Mutating a nanobody against ribosomal protein uS17

The target was the bacterial small ribosomal subunit protein uS17: MAEPNPPHSQIPPPVPAAYTRGSRKTRTGEVISSSMNKTIVVRTVTRVPHPKFGKIVSQMKKFYVHDEANKAKTGDTVRIMETRPLSKLKRWRLVEIIQK

The starting nanobody, numbered sequentially along its chain, was: QVQLVESGGGLAKPGGSLRLSCVATGTIVRKYNMGWYRQAPGKDRELVAEILRDGFTAYADSVKGRFTISRDDAKNAVYLQMSDLKSEDTAVYYCNISNLFGDDDYPDSFDYWGQGTRVTVSS

Predicted starting complex, target first:
């Protein structure tokens, strides 16, 4: 009497895109204020198609960004990364200063 | 067209008080974040205070305890009450309205600035 197949091997499913989302979003922008302790305000400007007519327009967003070492200054171009909320306002942290 | 008109600046002595006003037209301030920035001579513009649409406030370290931001939805205005003024507070103060924070996809950017009101604090 032939026995059943060996147990089905449990290989993990392919890593879906959700697993790679452990990498946080990054953005590049300009520091528009460094007047708060360990916090900078960063503005990003992105050129995107207008959703209705396709005309390219500028999209501006402003972020409160954690700067543990207080190293970024107004006018710097910086890279920031999404992080878990550090406070009501801060969901981003400073990764590097690209241009001073 | 969104327009912001600041008023209330002027000359003050150290320890004095001023109240800045910013009245918006072409939009409803309750829907947005509003704030005050300042630019002293020879310096970059910096955040002074911001009030989010849900009422949370943020302040520059140098003004905490001395300045208070508030919003009046009925007058479509935001205010900055400045007390215990210091010479370091001398600057042009700008009102800002924006739809910042989060990854919301808005079809239009919403980030407008007033023309500024000058505050001078001198002994």
């Amino acid at each position: 009497m032939a026995e059943p197949n060996p147990p089905h091997s449990q290989i993990p499913p392919p890593v879906p895109a959700a697993y790679t989302r452990g990498s946080r979003k990054t953005r590049t922008g300009e520091v528009i204020s460094s007047s708060m302790n360990k916090t900078i305000v960063v503005r990003t400007v992105t050129r995107v198609p207008h959703p209705k007519f396709g005309k390219i327009v500028s999209q501006m967003k402003k972020f409160y960004v954690h700067d543990e070492a207080n190293k970024a200054k107004t006018g710097d171009t910086v890279r920031i990364m999404e992080t878990r909320p550090l406070s009501k306002l801060k969901r981003w942290r400073l990764v590097e200063i690209i241009q001073k | 067209q969104v327009q912001l008109v600041e008023s209330g600046g002027g000359l003050a002595k150290p320890g004095g008080s001023l109240r800045l006003s910013c009245v918006a037209t072409g939009t409803i301030v309750r829907k947005y974040n509003m704030g005050w920035y300042r630019q002293a001579p020879g310096k970059d513009r910096e955040l002074v205070a911001e009030i989010l649409r849900d009422g949370f406030t943020a302040y520059a370290d140098s003004v905490k305890g001395r300045f208070t931001i508030s919003r009046d939805d009925a007058k479509n205005a935001v205010y900055l009450q400045m007390s215990d003024l210091k010479s370091e507070d001398t600057a042009v103060y700008y009102c800002n309205i924006s739809n910042l924070f989060g990854d919301d996809d808005y079809p239009d950017s919403f980030d407008y600035w007033g023309q500024g009101t000058r505050v001078t604090v001198s002994s």

All structures and effects on binding were computed by a prediction model, and none was measured.

1. We began in the binder's CDR3 with S109->D + D111->S. S109 hydrogen-bonded to the backbone of target M60, and D111 grazed the same residue. Relative to the start, our first working design, the predicted interaction was weaker. The mutant could not be placed reliably. Aspartate cannot donate a hydrogen bond as serine does, which may have mattered, though either mutation could have been responsible.

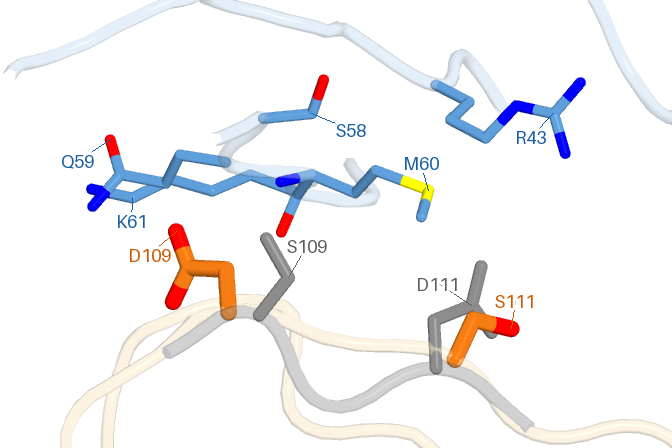
S109->D + D111->S is overlaid on the earlier pose near target R43 and S58 to K61, with old side chains gray, new ones orange and target residues blue. In every panel, a dashed line is a polar contact in that particular model; only those that persist from model to model count as bonds in the text.

2. Next came F56->S + S109->G. F56, in CDR2, rested against target K88, while S109 bonded to the M60 backbone. The predicted affinity moved downward, and the binding mode became uncertain. Both mutations removed side-chain atoms that had met the target, a plausible cost, so we stayed with the start.

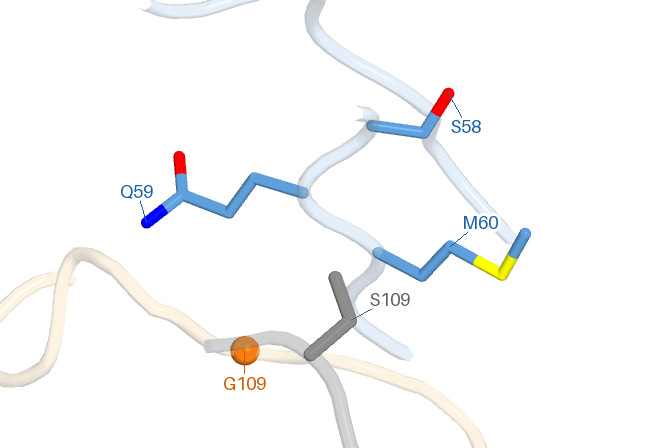
S109->G is shown with target S58, Q59 and M60.

3. S98->E changed a CDR3 serine that only brushed target K62. It was predicted to destabilize the complex, left no dependable pose, and was dropped. An acid near a lysine looks attractive, but glutamate may have been too long for this spot.

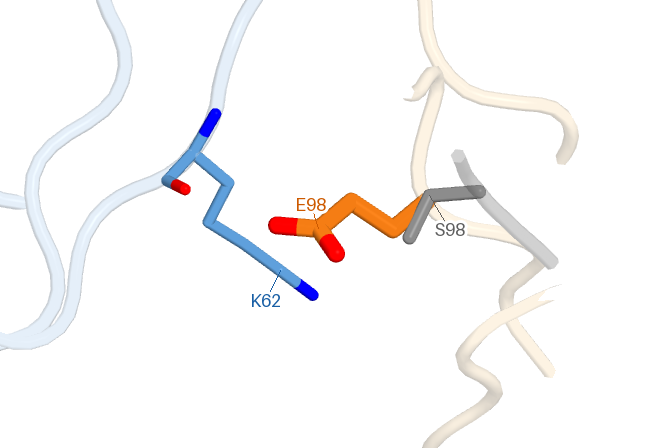
S98->E is overlaid on the earlier pose beside target K62.

4. S98->V + L100->N paired that site with a CDR3 leucine lying across target M60, K61 and K62. The predicted effect on binding was a reduction, with no settled placement, and the mutant was set aside. Asparagine would cover the greasy stretches of methionine and lysine poorly, although the valine could also have contributed.

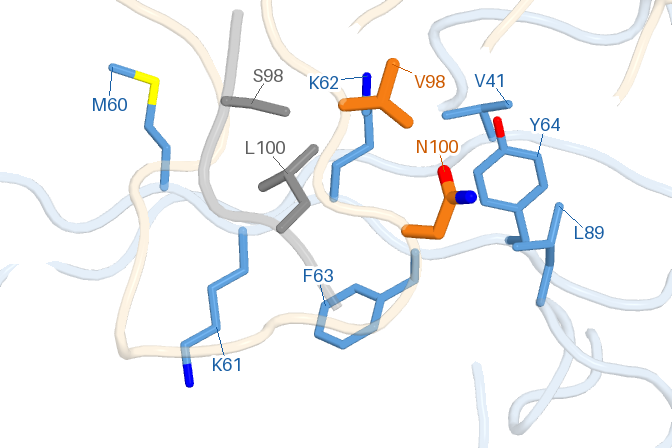
S98->V + L100->N is overlaid on the earlier pose among target V41, M60 to Y64 and L89.

5. In E50->K + D105->L, the CDR2 glutamate had formed a salt bridge with target K62 and a hydrogen bond with target Y64; D105, in CDR3, skimmed target Q59. Swapped into the working design, the pair impaired predicted binding and was discarded. No trustworthy complex emerged. Pointing a lysine at K62 probably turned attraction into repulsion, but the two mutations were not separated.

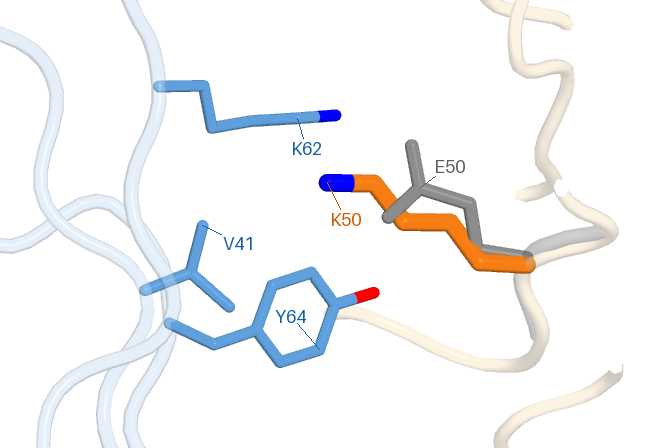
E50->K is overlaid on the earlier pose with target V41, K62 and Y64.

6. L52->N + F101->D replaced two hydrophobic residues, L52 of CDR2 against target L89 and F101 of CDR3 against target Y64. The predicted interaction was neither clearly stronger nor weaker, so the working design stood. N52 still met L89, whereas D101 left Y64 and only approached target K61 and K62. Their positive charge may have offset the lost ring contact.

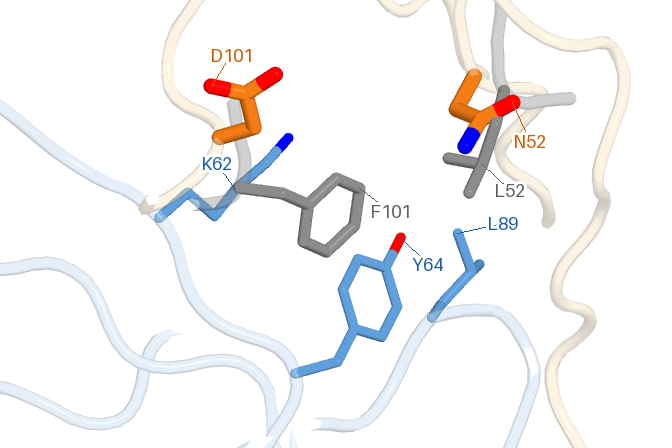
L52->N + F101->D is shown with target K62, Y64 and L89.

7. Y106->S + D111->E lay in CDR3, where Y106 made a backbone hydrogen bond to target Q59 and D111 hardly reached target M60. The predicted affinity moved upward, and this became the working design. S106 kept the backbone bond, which evidently needed no ring, and E111 formed a salt bridge with target R43. The longer acid's reach was a likely reason, though the serine may have helped.

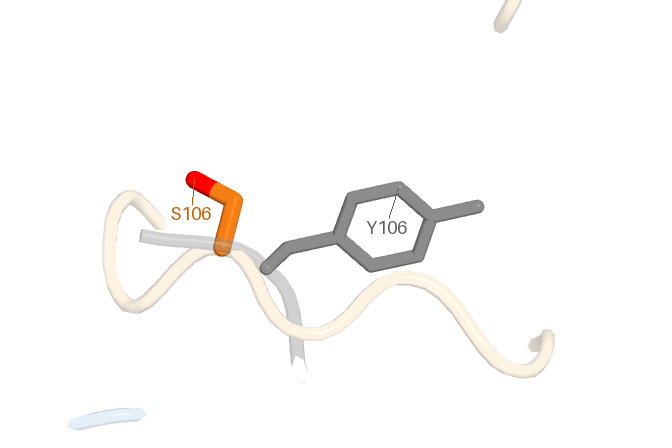
Y106->S is shown with no target residue close enough to be drawn.

8. With L52->V + S109->V, we changed the leucine against target L89 and the serine that both bonded to and leaned on target M60. The pair was predicted to destabilize the complex and was not kept. The pose was unresolved. Since position 52 had tolerated asparagine in another pairing, suspicion fell on V109, which cannot make a side-chain hydrogen bond.

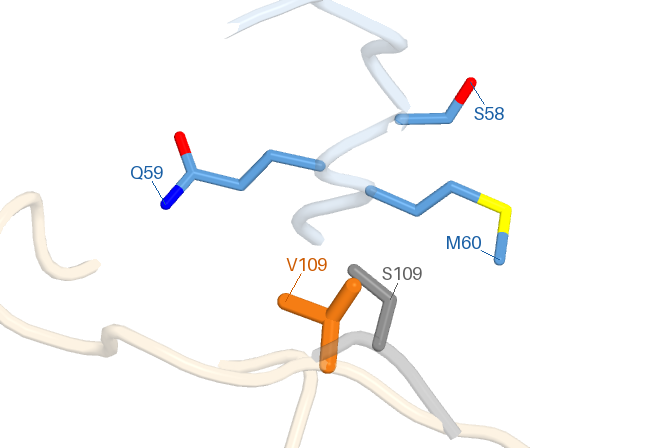
S109->V is shown with target S58, Q59 and M60.

9. F56->N + E111->I altered the ring now covering target K88 and L89, and the glutamate bridged to target R43. The predicted effect was a large reduction in binding, without a credible pose, and the working design stayed. Isoleucine cannot form a salt bridge and asparagine offers less surface, so both could have hurt.

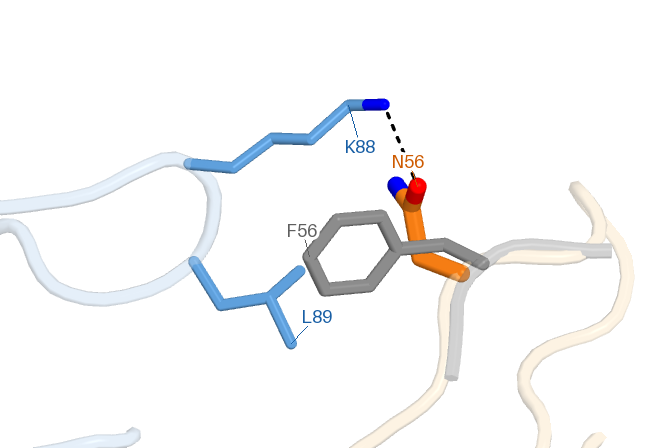
F56->N is shown with target K88 and L89.

10. S98->N returned to the serine at the fringe of target K62. Swapped into the working design, it boosted predicted binding and was carried forward. N98 touched K62 just as lightly, so the contacts did not explain the gain. Given the glutamate and valine mutants, a compact, neutral, polar residue seemed to suit this site.

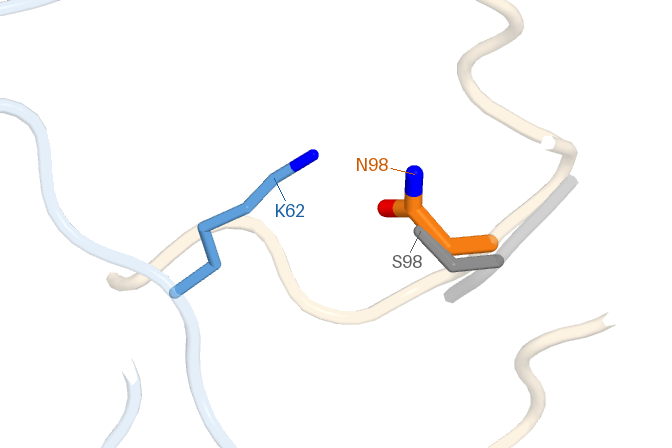
S98->N is shown beside target K62.

11. E50->T + G102->E involved the glutamate holding target K62 and Y64, and a CDR3 glycine in faint contact with target K61, K62 and F63. Relative to the working design, the predicted interaction was much weaker, and we dropped the pair. The model could not position this mutant with confidence. Threonine is short and uncharged and may have lost both partners, while an acid at 102 evidently did not compensate.

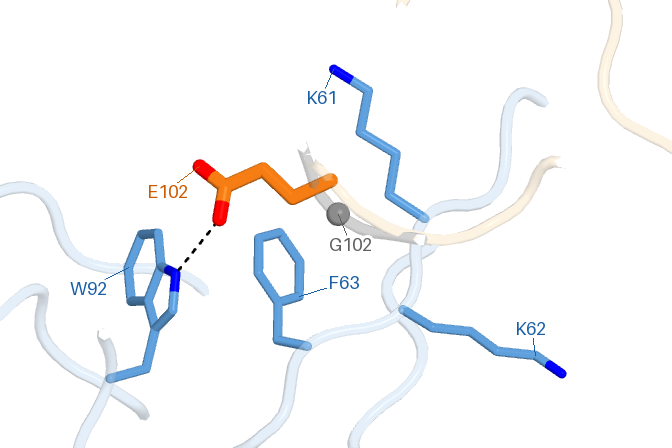
G102->E is shown with target K61, K62, F63 and W92.

12. P107->Y exchanged a CDR3 proline that sat against target P51. The predicted affinity hardly moved, and the proline stayed. Y107 reached target V48 as well as P51, but binder D105 lost its backbone hydrogen bond to target Q59. The gain and loss may have cancelled.

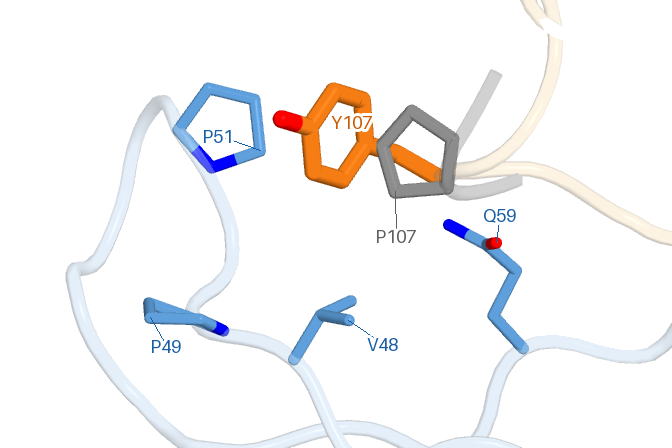
P107->Y is shown with target V48, P49, P51 and Q59.

13. A58->Y + D104->W introduced two aromatic rings. A58, in CDR2, lightly touched target M36, Y64 and L89; D104, in CDR3, held target K61 through a backbone hydrogen bond and a salt bridge. The pair was predicted to destabilize the complex greatly and was abandoned. With no reliable pose, we could only infer crowding at 58, the lost charge at 104, or both.

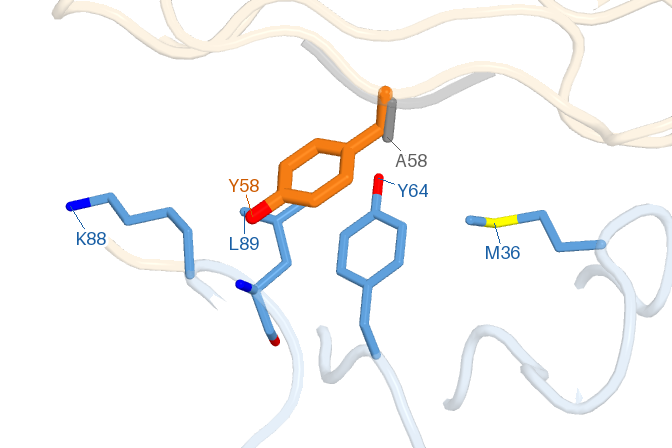
A58->Y is overlaid on the earlier pose among target M36, Y64, K88 and L89.

14. In N96->D + S109->N, both in CDR3, the asparagine had grazed target K62 and the serine had bonded to and rested on target M60. The predicted effect was about neutral, so the working design remained. N109 hydrogen-bonded to the backbones of target S58 and M60, supporting the idea that this position wants a donor, and binder P107 gained contact with target H50. D96 bridged to K62, but binder E50 lost its own bridge there, so one acid apparently just displaced another.

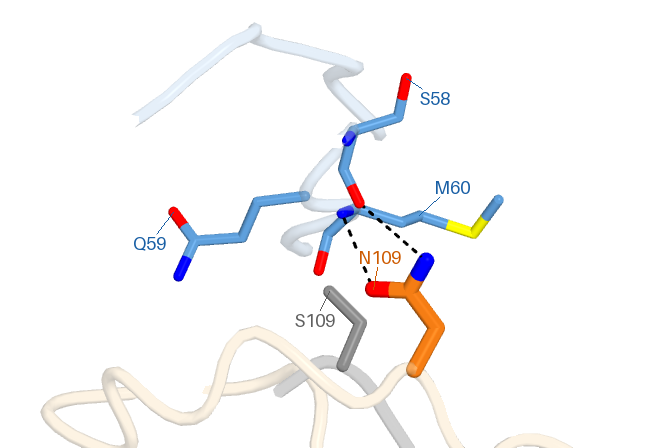
S109->N is shown with target S58, Q59 and M60.

15. L100->H changed the leucine spanning target M60 to K62, which by now also shared a backbone-to-backbone hydrogen bond with K62. This single mutation severely impaired predicted binding, and the leucine stayed. The placement became doubtful. As with asparagine earlier, a polar side chain seemed a poor substitute on this stretch of target strand.

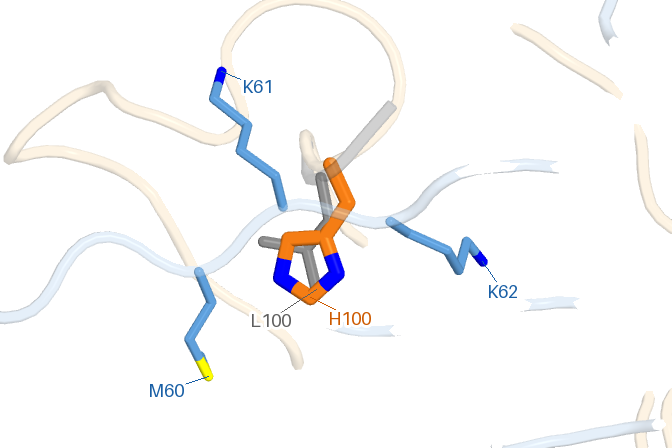
L100->H is overlaid on the earlier pose with target M60, K61 and K62.

16. F56->R + Y59->W lay in CDR2, where F56 leaned on target K88 and Y59 skimmed target M36. The predicted interaction was stronger, giving a new working design. R56 lay along target K88 and L89 and hydrogen-bonded to the K88 backbone, despite the like charge of nearby target R91. W59 still only grazed M36, but binder L47 and A58 now settled against it, and binder P107 against target H50. Arginine's long stem and donor tip offered one explanation, though the tryptophan may have shared the credit.

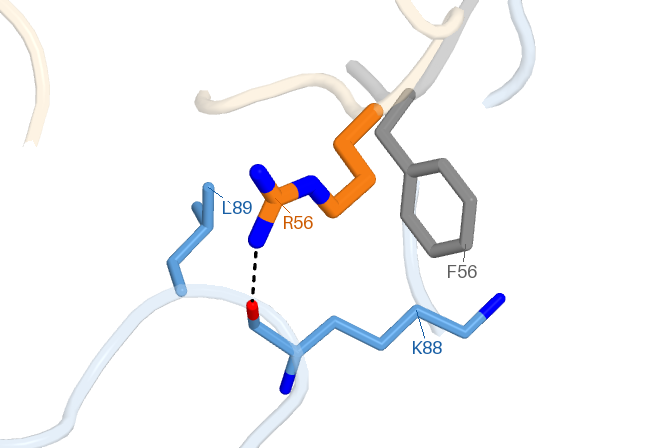
F56->R is shown with target K88 and L89.

17. E50->D + G102->K revisited the glutamate bound to target K62 and Y64 and the glycine near target K61 to F63. The predicted affinity moved upward, and we carried both forward. D50 kept the Y64 hydrogen bond but lost the salt bridge, and K102 merely brushed target M60 and K61. Binder F101 gained contact with target K62 and F63, and the bridge to K61 passed from binder D104 to D105. The benefit may therefore have come from CDR3 resettling, and could not be assigned to either mutation.

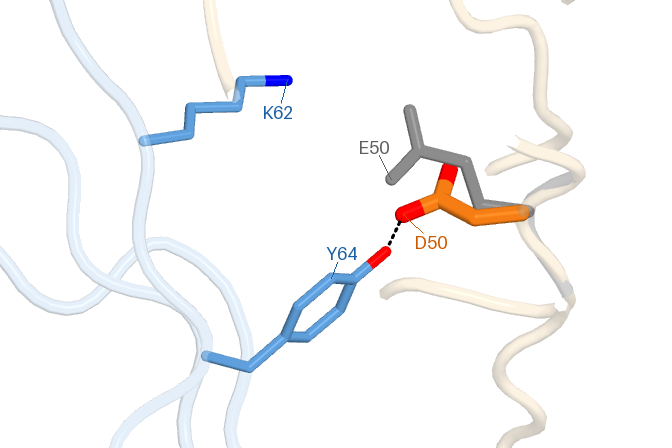
E50->D is shown with target K62 and Y64.

18. R56->H changed the arginine that lay on target K88 and L89 and bonded to the K88 backbone. It was predicted to destabilize the complex substantially, so the arginine stayed. H56 still touched both residues, but the hydrogen bond vanished, as did the bridge from binder D105 to target K61. Contact alone apparently could not replace a donor long enough to reach that backbone.

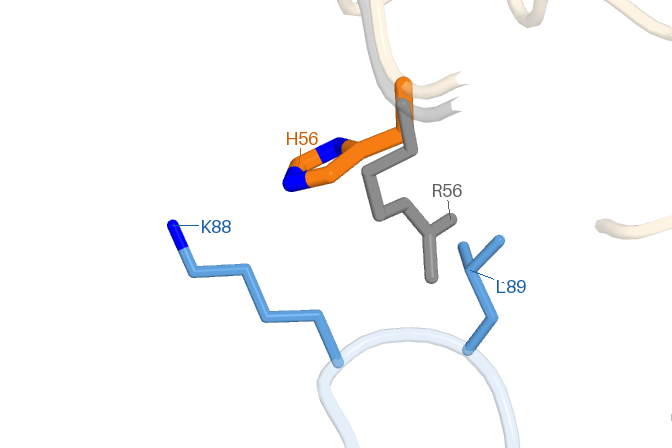
R56->H is shown with target K88 and L89.

The best design overall was mutant 17, carrying E50->D + F56->R + Y59->W + S98->N + G102->K + Y106->S + D111->E. It had a confidently modelled interface and was predicted to bind far better than the start. Its sequence was: QVQLVESGGGLAKPGGSLRLSCVATGTIVRKYNMGWYRQAPGKDRELVADILRDGRTAWADSVKGRFTISRDDAKNAVYLQMSDLKSEDTAVYYCNINNLFKDDDSPDSFEYWGQGTRVTVSS

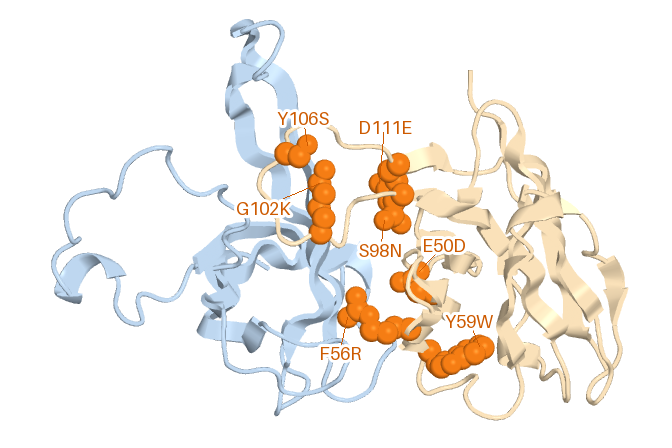
The whole final complex shows the target in pale blue, the binder in pale orange, and side chains differing from the start as orange spheres.

So what did this target want? The predictions favored a CDR3 fastened along the target's Q59 to K62 strand by hydrogen bonds involving the backbone, from binder positions 100, 104, 105, 106 and 109. They favored leucine at 100, a small donor such as serine or asparagine at 109, and asparagine at 98. Acids at 105 and 111 met the target's basic residues, with D105 bridging to K61 and E111 finally to K62 rather than R43.

In CDR2, the predictions favored an acid at 50 bonding to target Y64, and arginine at 56 reaching the target's K88 backbone. Binder framework residues L47 and D61, never varied, held the backbone around target S33 and S35, while positions 52, 101 and 107 tolerated the odd substitution.

The clearest things to avoid, by these predictions, were histidine at 56 or 100 and glutamate at 98. Paired mutants also cautioned against short side chains at 56, bulk at 58, losing the donor at 109, and removing the acids at 50, 104 or 111. Adding acids near the target's lysines was not enough by itself to improve predicted binding.